# Mutations at the interface of a nanobody with holo-[acyl-carrier-protein] synthase

The nanobody covers a largely helical surface of bacterial holo-[acyl-carrier-protein] synthase, where hydrophobic side chains lie among charged residues and adjoining loops. All structures and binding effects here are a prediction model's presumably reasonable guesses, not measurements.

Target sequence: MIVNVGLDMIEVARIRHALEDRAIGRRFRARVYTKKEIEYCEGKQQGKYESYAGRFAVKEAVMKALGRGWGSKVSWQEIEALPSPGGKPEIYLHNKTSAFARQLGIKHWSLSITHTESYAMAYVIALGD

Starting nanobody: QVQLQESGGGLVQPGGSLRLSCAASGDISNIIHVGWYRQAPGHQRELVAVKVFRGGEQYTESVKGRFTISRDNARKMVYLQMNSLKPEDTAVYYCNAPKVDFSRPGPSLYDYWGQGTQVTVSS

Numbering is sequential along each chain, not by an antibody scheme. Mutations are always in the binder. Each design is made from, and compared with, the best so far, called the template.

## H33N and R54D

H33 in CDR1 touches target R14 and hydrogen-bonds to target H17. R54 in CDR2 forms a salt bridge with target D21 and contacts R22 and A23.

Predicted binding is greatly reduced, and the starting sequence remains the template. The model cannot place the variant reliably. An aspartate facing target D21 could turn attraction into repulsion, but the histidine's loss may matter too.

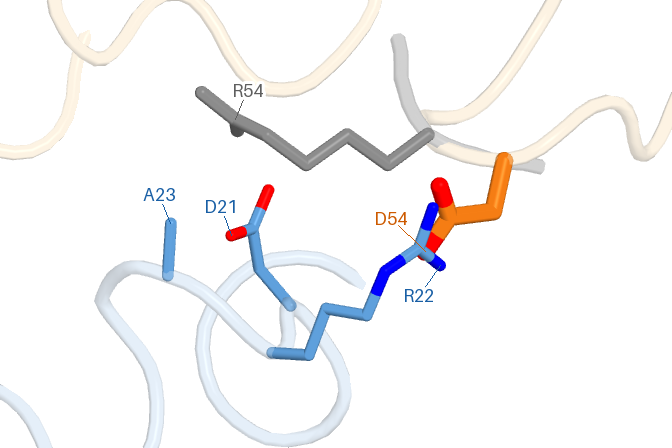
R54D overlaid on the earlier pose near target D21, R22 and A23, with the old side chain gray, the new one orange and target residues blue. Dashes in these pictures mark polar contacts in a single prediction; the text counts only contacts that most of the models share.

## H33E, P105H and L109Y

H33 again starts against target R14 and H17. In CDR3, P105 has no stable partner, while L109 rests on target F56.

This design scores far below the template, and its placement is uncertain. Removing H33 or crowding target F56 with a larger ring could be responsible.

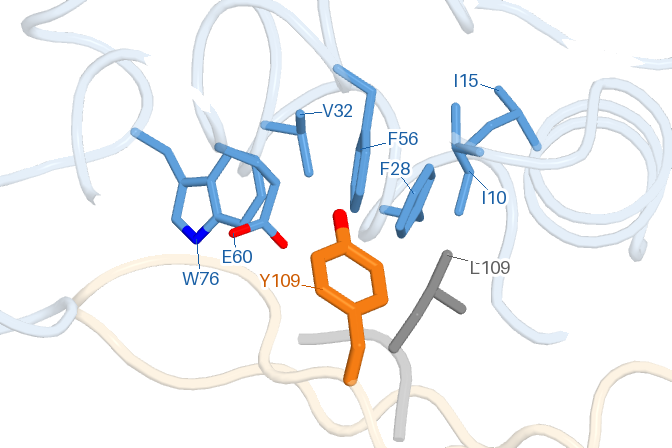
L109Y overlaid on the earlier pose near target F28, V32, F56 and W76.

## P98L, P105Y and P107V

Among these CDR3 prolines, P98 grazes target R14, P105 lacks a steady contact, and P107 meets target F28, R31 and V32, with a backbone hydrogen bond to W76.

The modelled interface improves, making this the template. L98 lies against target R14, and V107 extends its packing to target F56 and W76. Y105 covers target K73 to S75 and pairs with the backbone of W76. Replacing proline frees a backbone NH, which may permit this pairing, and fuller hydrophobic packing probably contributes.

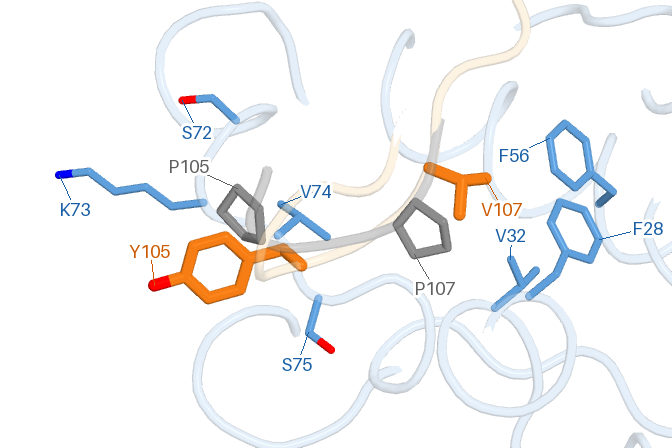
P107V and P105Y with target F28, V32, F56 and S72 to S75.

## V52A and S103Y

V52 in CDR2 touches target H17, and S103 in CDR3 makes a backbone-mediated hydrogen bond with target R31.

Predicted binding is improved, and both mutations join the template. A52 retains its contact, while Y103 keeps the existing bond and adds another to target W76. Tyrosine's longer reach is a plausible explanation, although the alanine may also help.

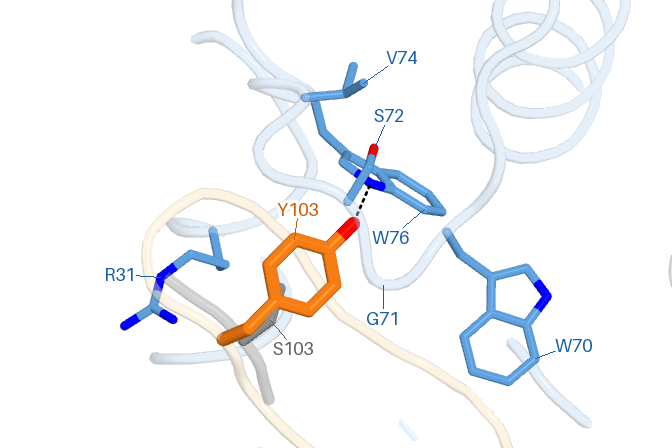
S103Y with target R31, V74 and W76.

## A52V, Y105R and S108G

A52 contacts target H17, Y105 lies on target S75 and bonds to the W76 backbone, and S108 touches target W70.

The combination is expected to hurt. V52 still meets target H17, and R105 keeps the backbone pairing while adding a bond to target S72. However, G108 loses its contact, and binder Y103 no longer bonds to target W76. Glycine may loosen the loop.

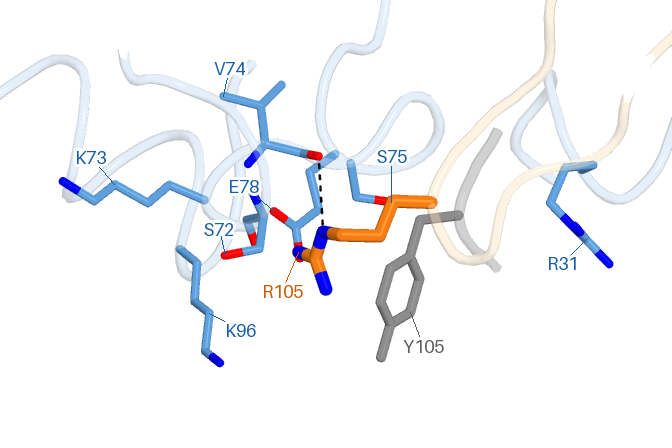
Y105R with target S72, K73, V74 and S75.

## I32R and R54M

I32 in CDR1 nestles among target H17, A18, D21 and I24. R54 now lies against the similarly charged target R22.

The modelled interface deteriorates sharply. R32 gains a salt bridge with target D21 but otherwise packs only against I24, and M54 makes just glancing contacts. Binder H33 also loses its bond to target H17. An exposed ion pair may be poor compensation for isoleucine's close fit.

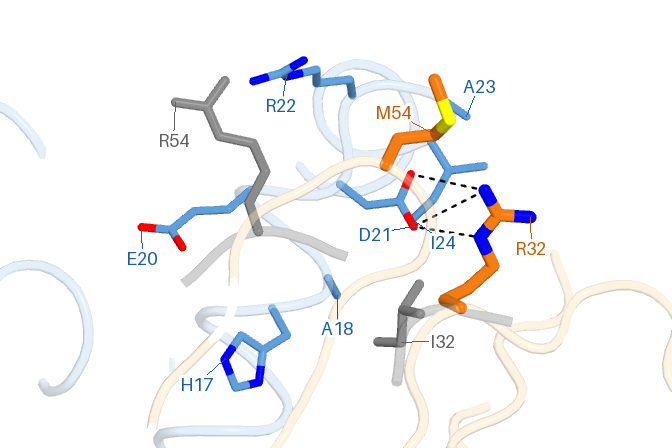
I32R and R54M with target H17, A18, D21, R22 and I24.

## G55T and G106N

G55 in CDR2 brushes target E20, and G106 in CDR3 lightly contacts target R31 and W76.

These mutations are computed to be unfavorable. T55 finds no stable partner. N106 reaches target W70, but binder Y103 loses both hydrogen bonds. Glycine allows backbone angles that other residues adopt less readily, so its replacement may reshape CDR3.

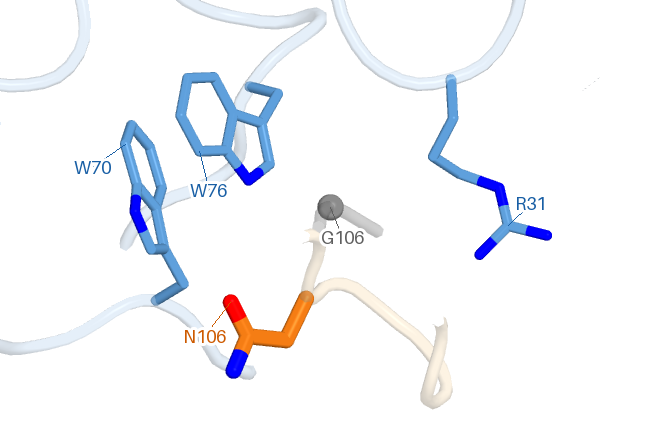
G106N with target R31, W70 and W76.

## V100I and Y103I

V100 in CDR3 sits against target I24 and F28, while Y103 bonds to target R31 and W76.

The design scores below the template. I100 additionally reaches target A18, and I103 preserves the bond to target R31, but the bond to W76 disappears. Losing tyrosine's hydroxyl may outweigh the extra packing.

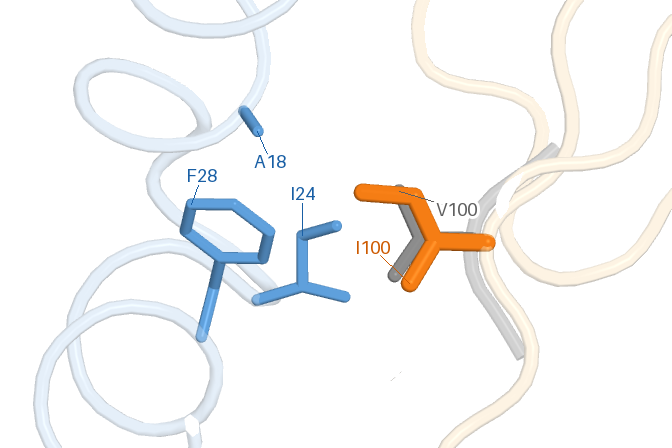
V100I with target A18, I24 and F28.

## F53S and E57P

In CDR2, F53 only skims target D21, and E57 has no persistent target contact.

The pair is expected to help and enters the template. S53 hydrogen-bonds to target D21, whose carboxylate probably suits a hydroxyl better than a phenyl ring. P57 stays clear of the target, so contacts cannot explain any contribution it makes.

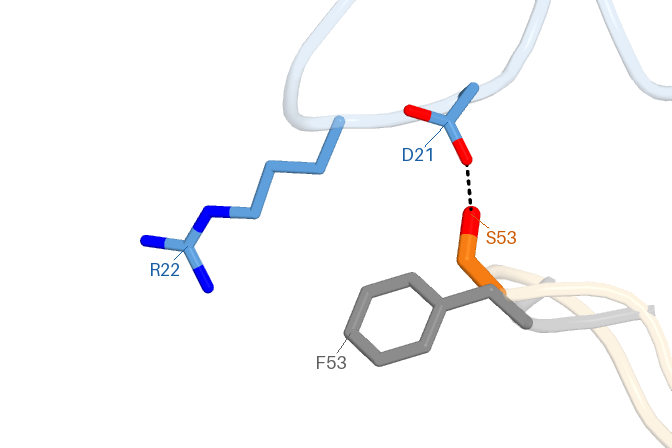
F53S with target D21 and R22.

## Y105R and G106P

Y105 engages target S75 and the W76 backbone, while G106 is in slight contact with target R31 and W76.

Predicted binding is reduced. P106 presses on target W76, but R105 loses the backbone pairing and binder Y103 loses both bonds. Since arginine kept that pairing earlier, the rigid proline is the likelier cause of the disruption.

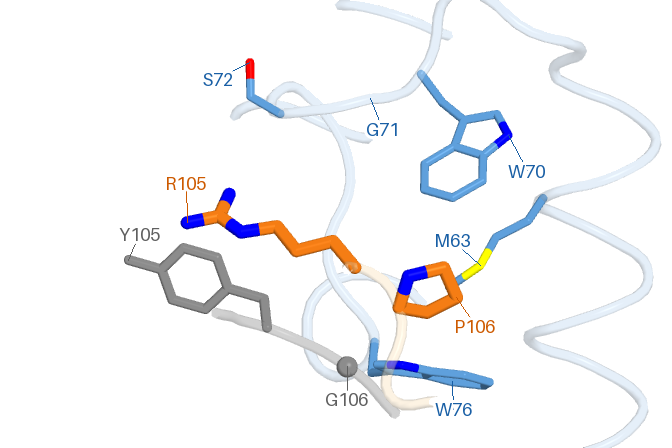
Y105R and G106P with target W70, G71, S72 and W76, with the old binder overlaid on the new pose.

## Y103S and V107P

Y103 bonds to target R31 and W76, and V107 contacts target F28, R31, V32, F56 and W76.

Restoring the starting residues is computed to be unfavorable. S103 retains only the bond to target R31, and P107 no longer packs against target F56 or W76. Both changes withdraw contacts from that tryptophan, suggesting it is an important anchor.

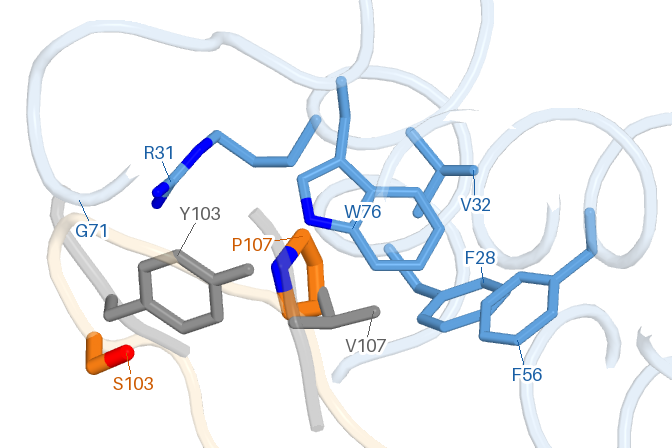
V107P and Y103S with target F28, R31, V32, F56 and W76.

## R54N, L98D and Y105N

R54 rests against target R22, L98 against target R14, and Y105 against target S75 and the W76 backbone.

This design scores below the template. N54 bonds to target R22, and N105 adds bonds to the target backbone at G71 and V74. D98 forms a salt bridge with target R14, but binder D111 loses its own. The bridge is thus merely exchanged, and the new polar contacts may not repay the cost of shedding water.

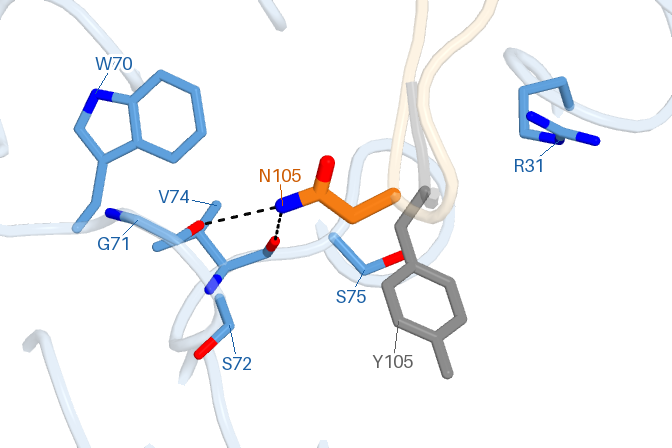
Y105N with target G71, V74 and S75.

## F102W and V107L

F102 in CDR3 lies across target I24, R27, F28 and R31. V107 occupies the neighboring patch, extending to target F56 and W76.

The modelled interface deteriorates. W102 loses target I24, L107 loses target R31 and F56, and binder Y103 and Y105 both stop bonding to target W76. The bulkier side chains may push the loop out of position.

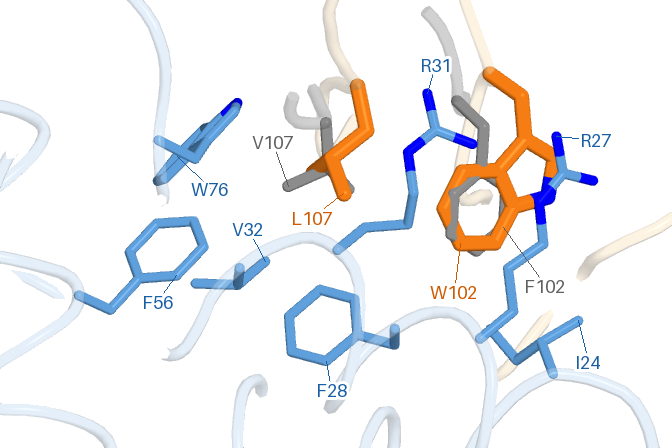
V107L and F102W with target I24, F28, R31, F56 and W76.

## V100L and G106I

V100 contacts target I24 and F28, while G106 sits at the edge of target R31 and W76.

The pair is expected to hurt substantially. L100 keeps the same partners, and I106 only grazes target G71 and W76. Binder Y103 loses both bonds, as with asparagine or proline at 106, suggesting that the loop relies on glycine there.

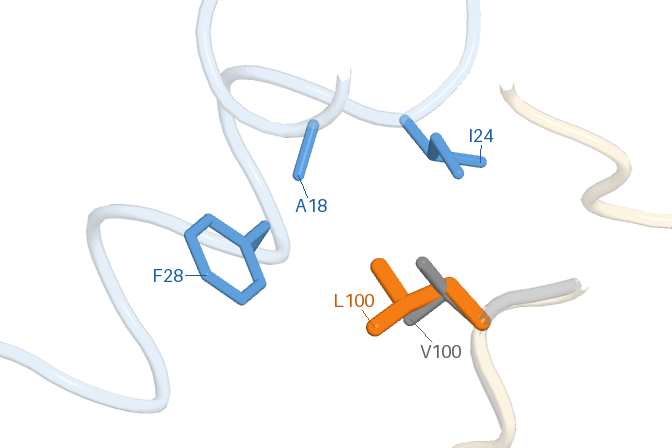
V100L with target A18, I24 and F28.

## I32H, F102W and R104D

I32 contacts target H17, A18, D21 and I24, and F102 spans target I24, R27, F28 and R31. R104 in CDR3 just reaches target R31.

Predicted binding is greatly reduced, and no dependable binding position emerges. Altering two hydrophobic contacts together may be too disruptive, but there are no reliable contacts to confirm this.

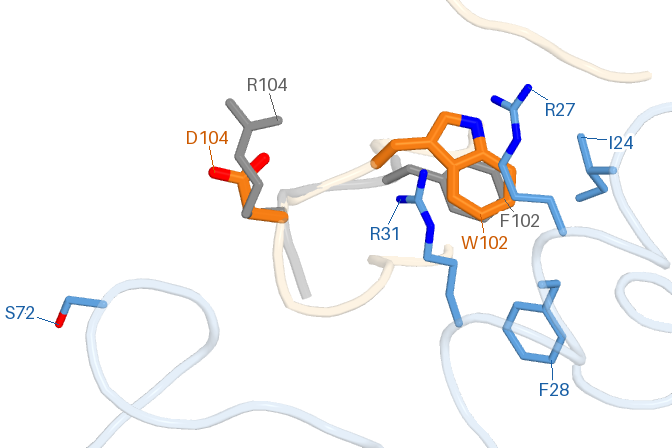
F102W and R104D with target I24, R27, F28 and R31.

## The resulting nanobody

The best design carries V52A, F53S, E57P, P98L, S103Y, P105Y and P107V. It scores far above the starting nanobody, and its interface is predicted with confidence.

Final sequence: QVQLQESGGGLVQPGGSLRLSCAASGDISNIIHVGWYRQAPGHQRELVAVKASRGGPQYTESVKGRFTISRDNARKMVYLQMNSLKPEDTAVYYCNALKVDFYRYGVSLYDYWGQGTQVTVSS

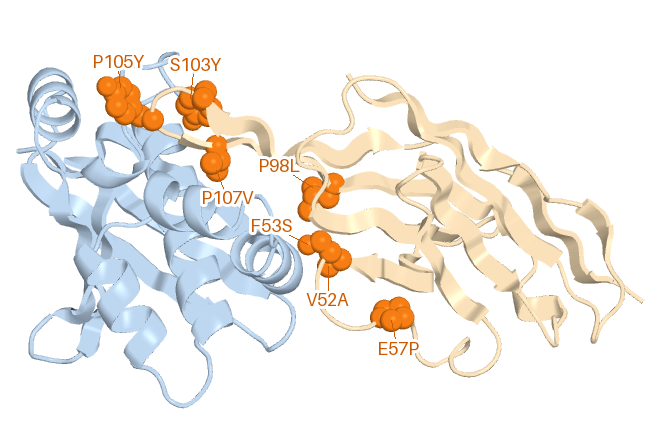
The final complex, with the target pale blue, the binder pale orange and side chains differing from the start shown as orange spheres.

## What the predictions favor

No mutation was tested alone, so individual preferences remain inferences. The predictions favor a closely fitted hydrophobic CDR3: V100 and F102 over target I24 and F28, V107 among target F28, V32, F56 and W76, and L109 on target F56. Target W76 is best engaged through a hydrogen bond from binder Y103 and backbone pairing with Y105, with a flexible G106 alongside.

Around target H17 and D21, the favored binder offers compact hydrophobic residues at 32 and 52, histidine at 33 and a small hydrogen-bond donor at 53. Target R14 is met by binder L98 and the acidic D111.

The predictions argue against enlarging binder residues 100, 102 or 107, replacing G106 or H33, and trading established packing for extra polar contacts. Binder R54 is also best retained despite its proximity to target R22, since every design replacing it scores lower.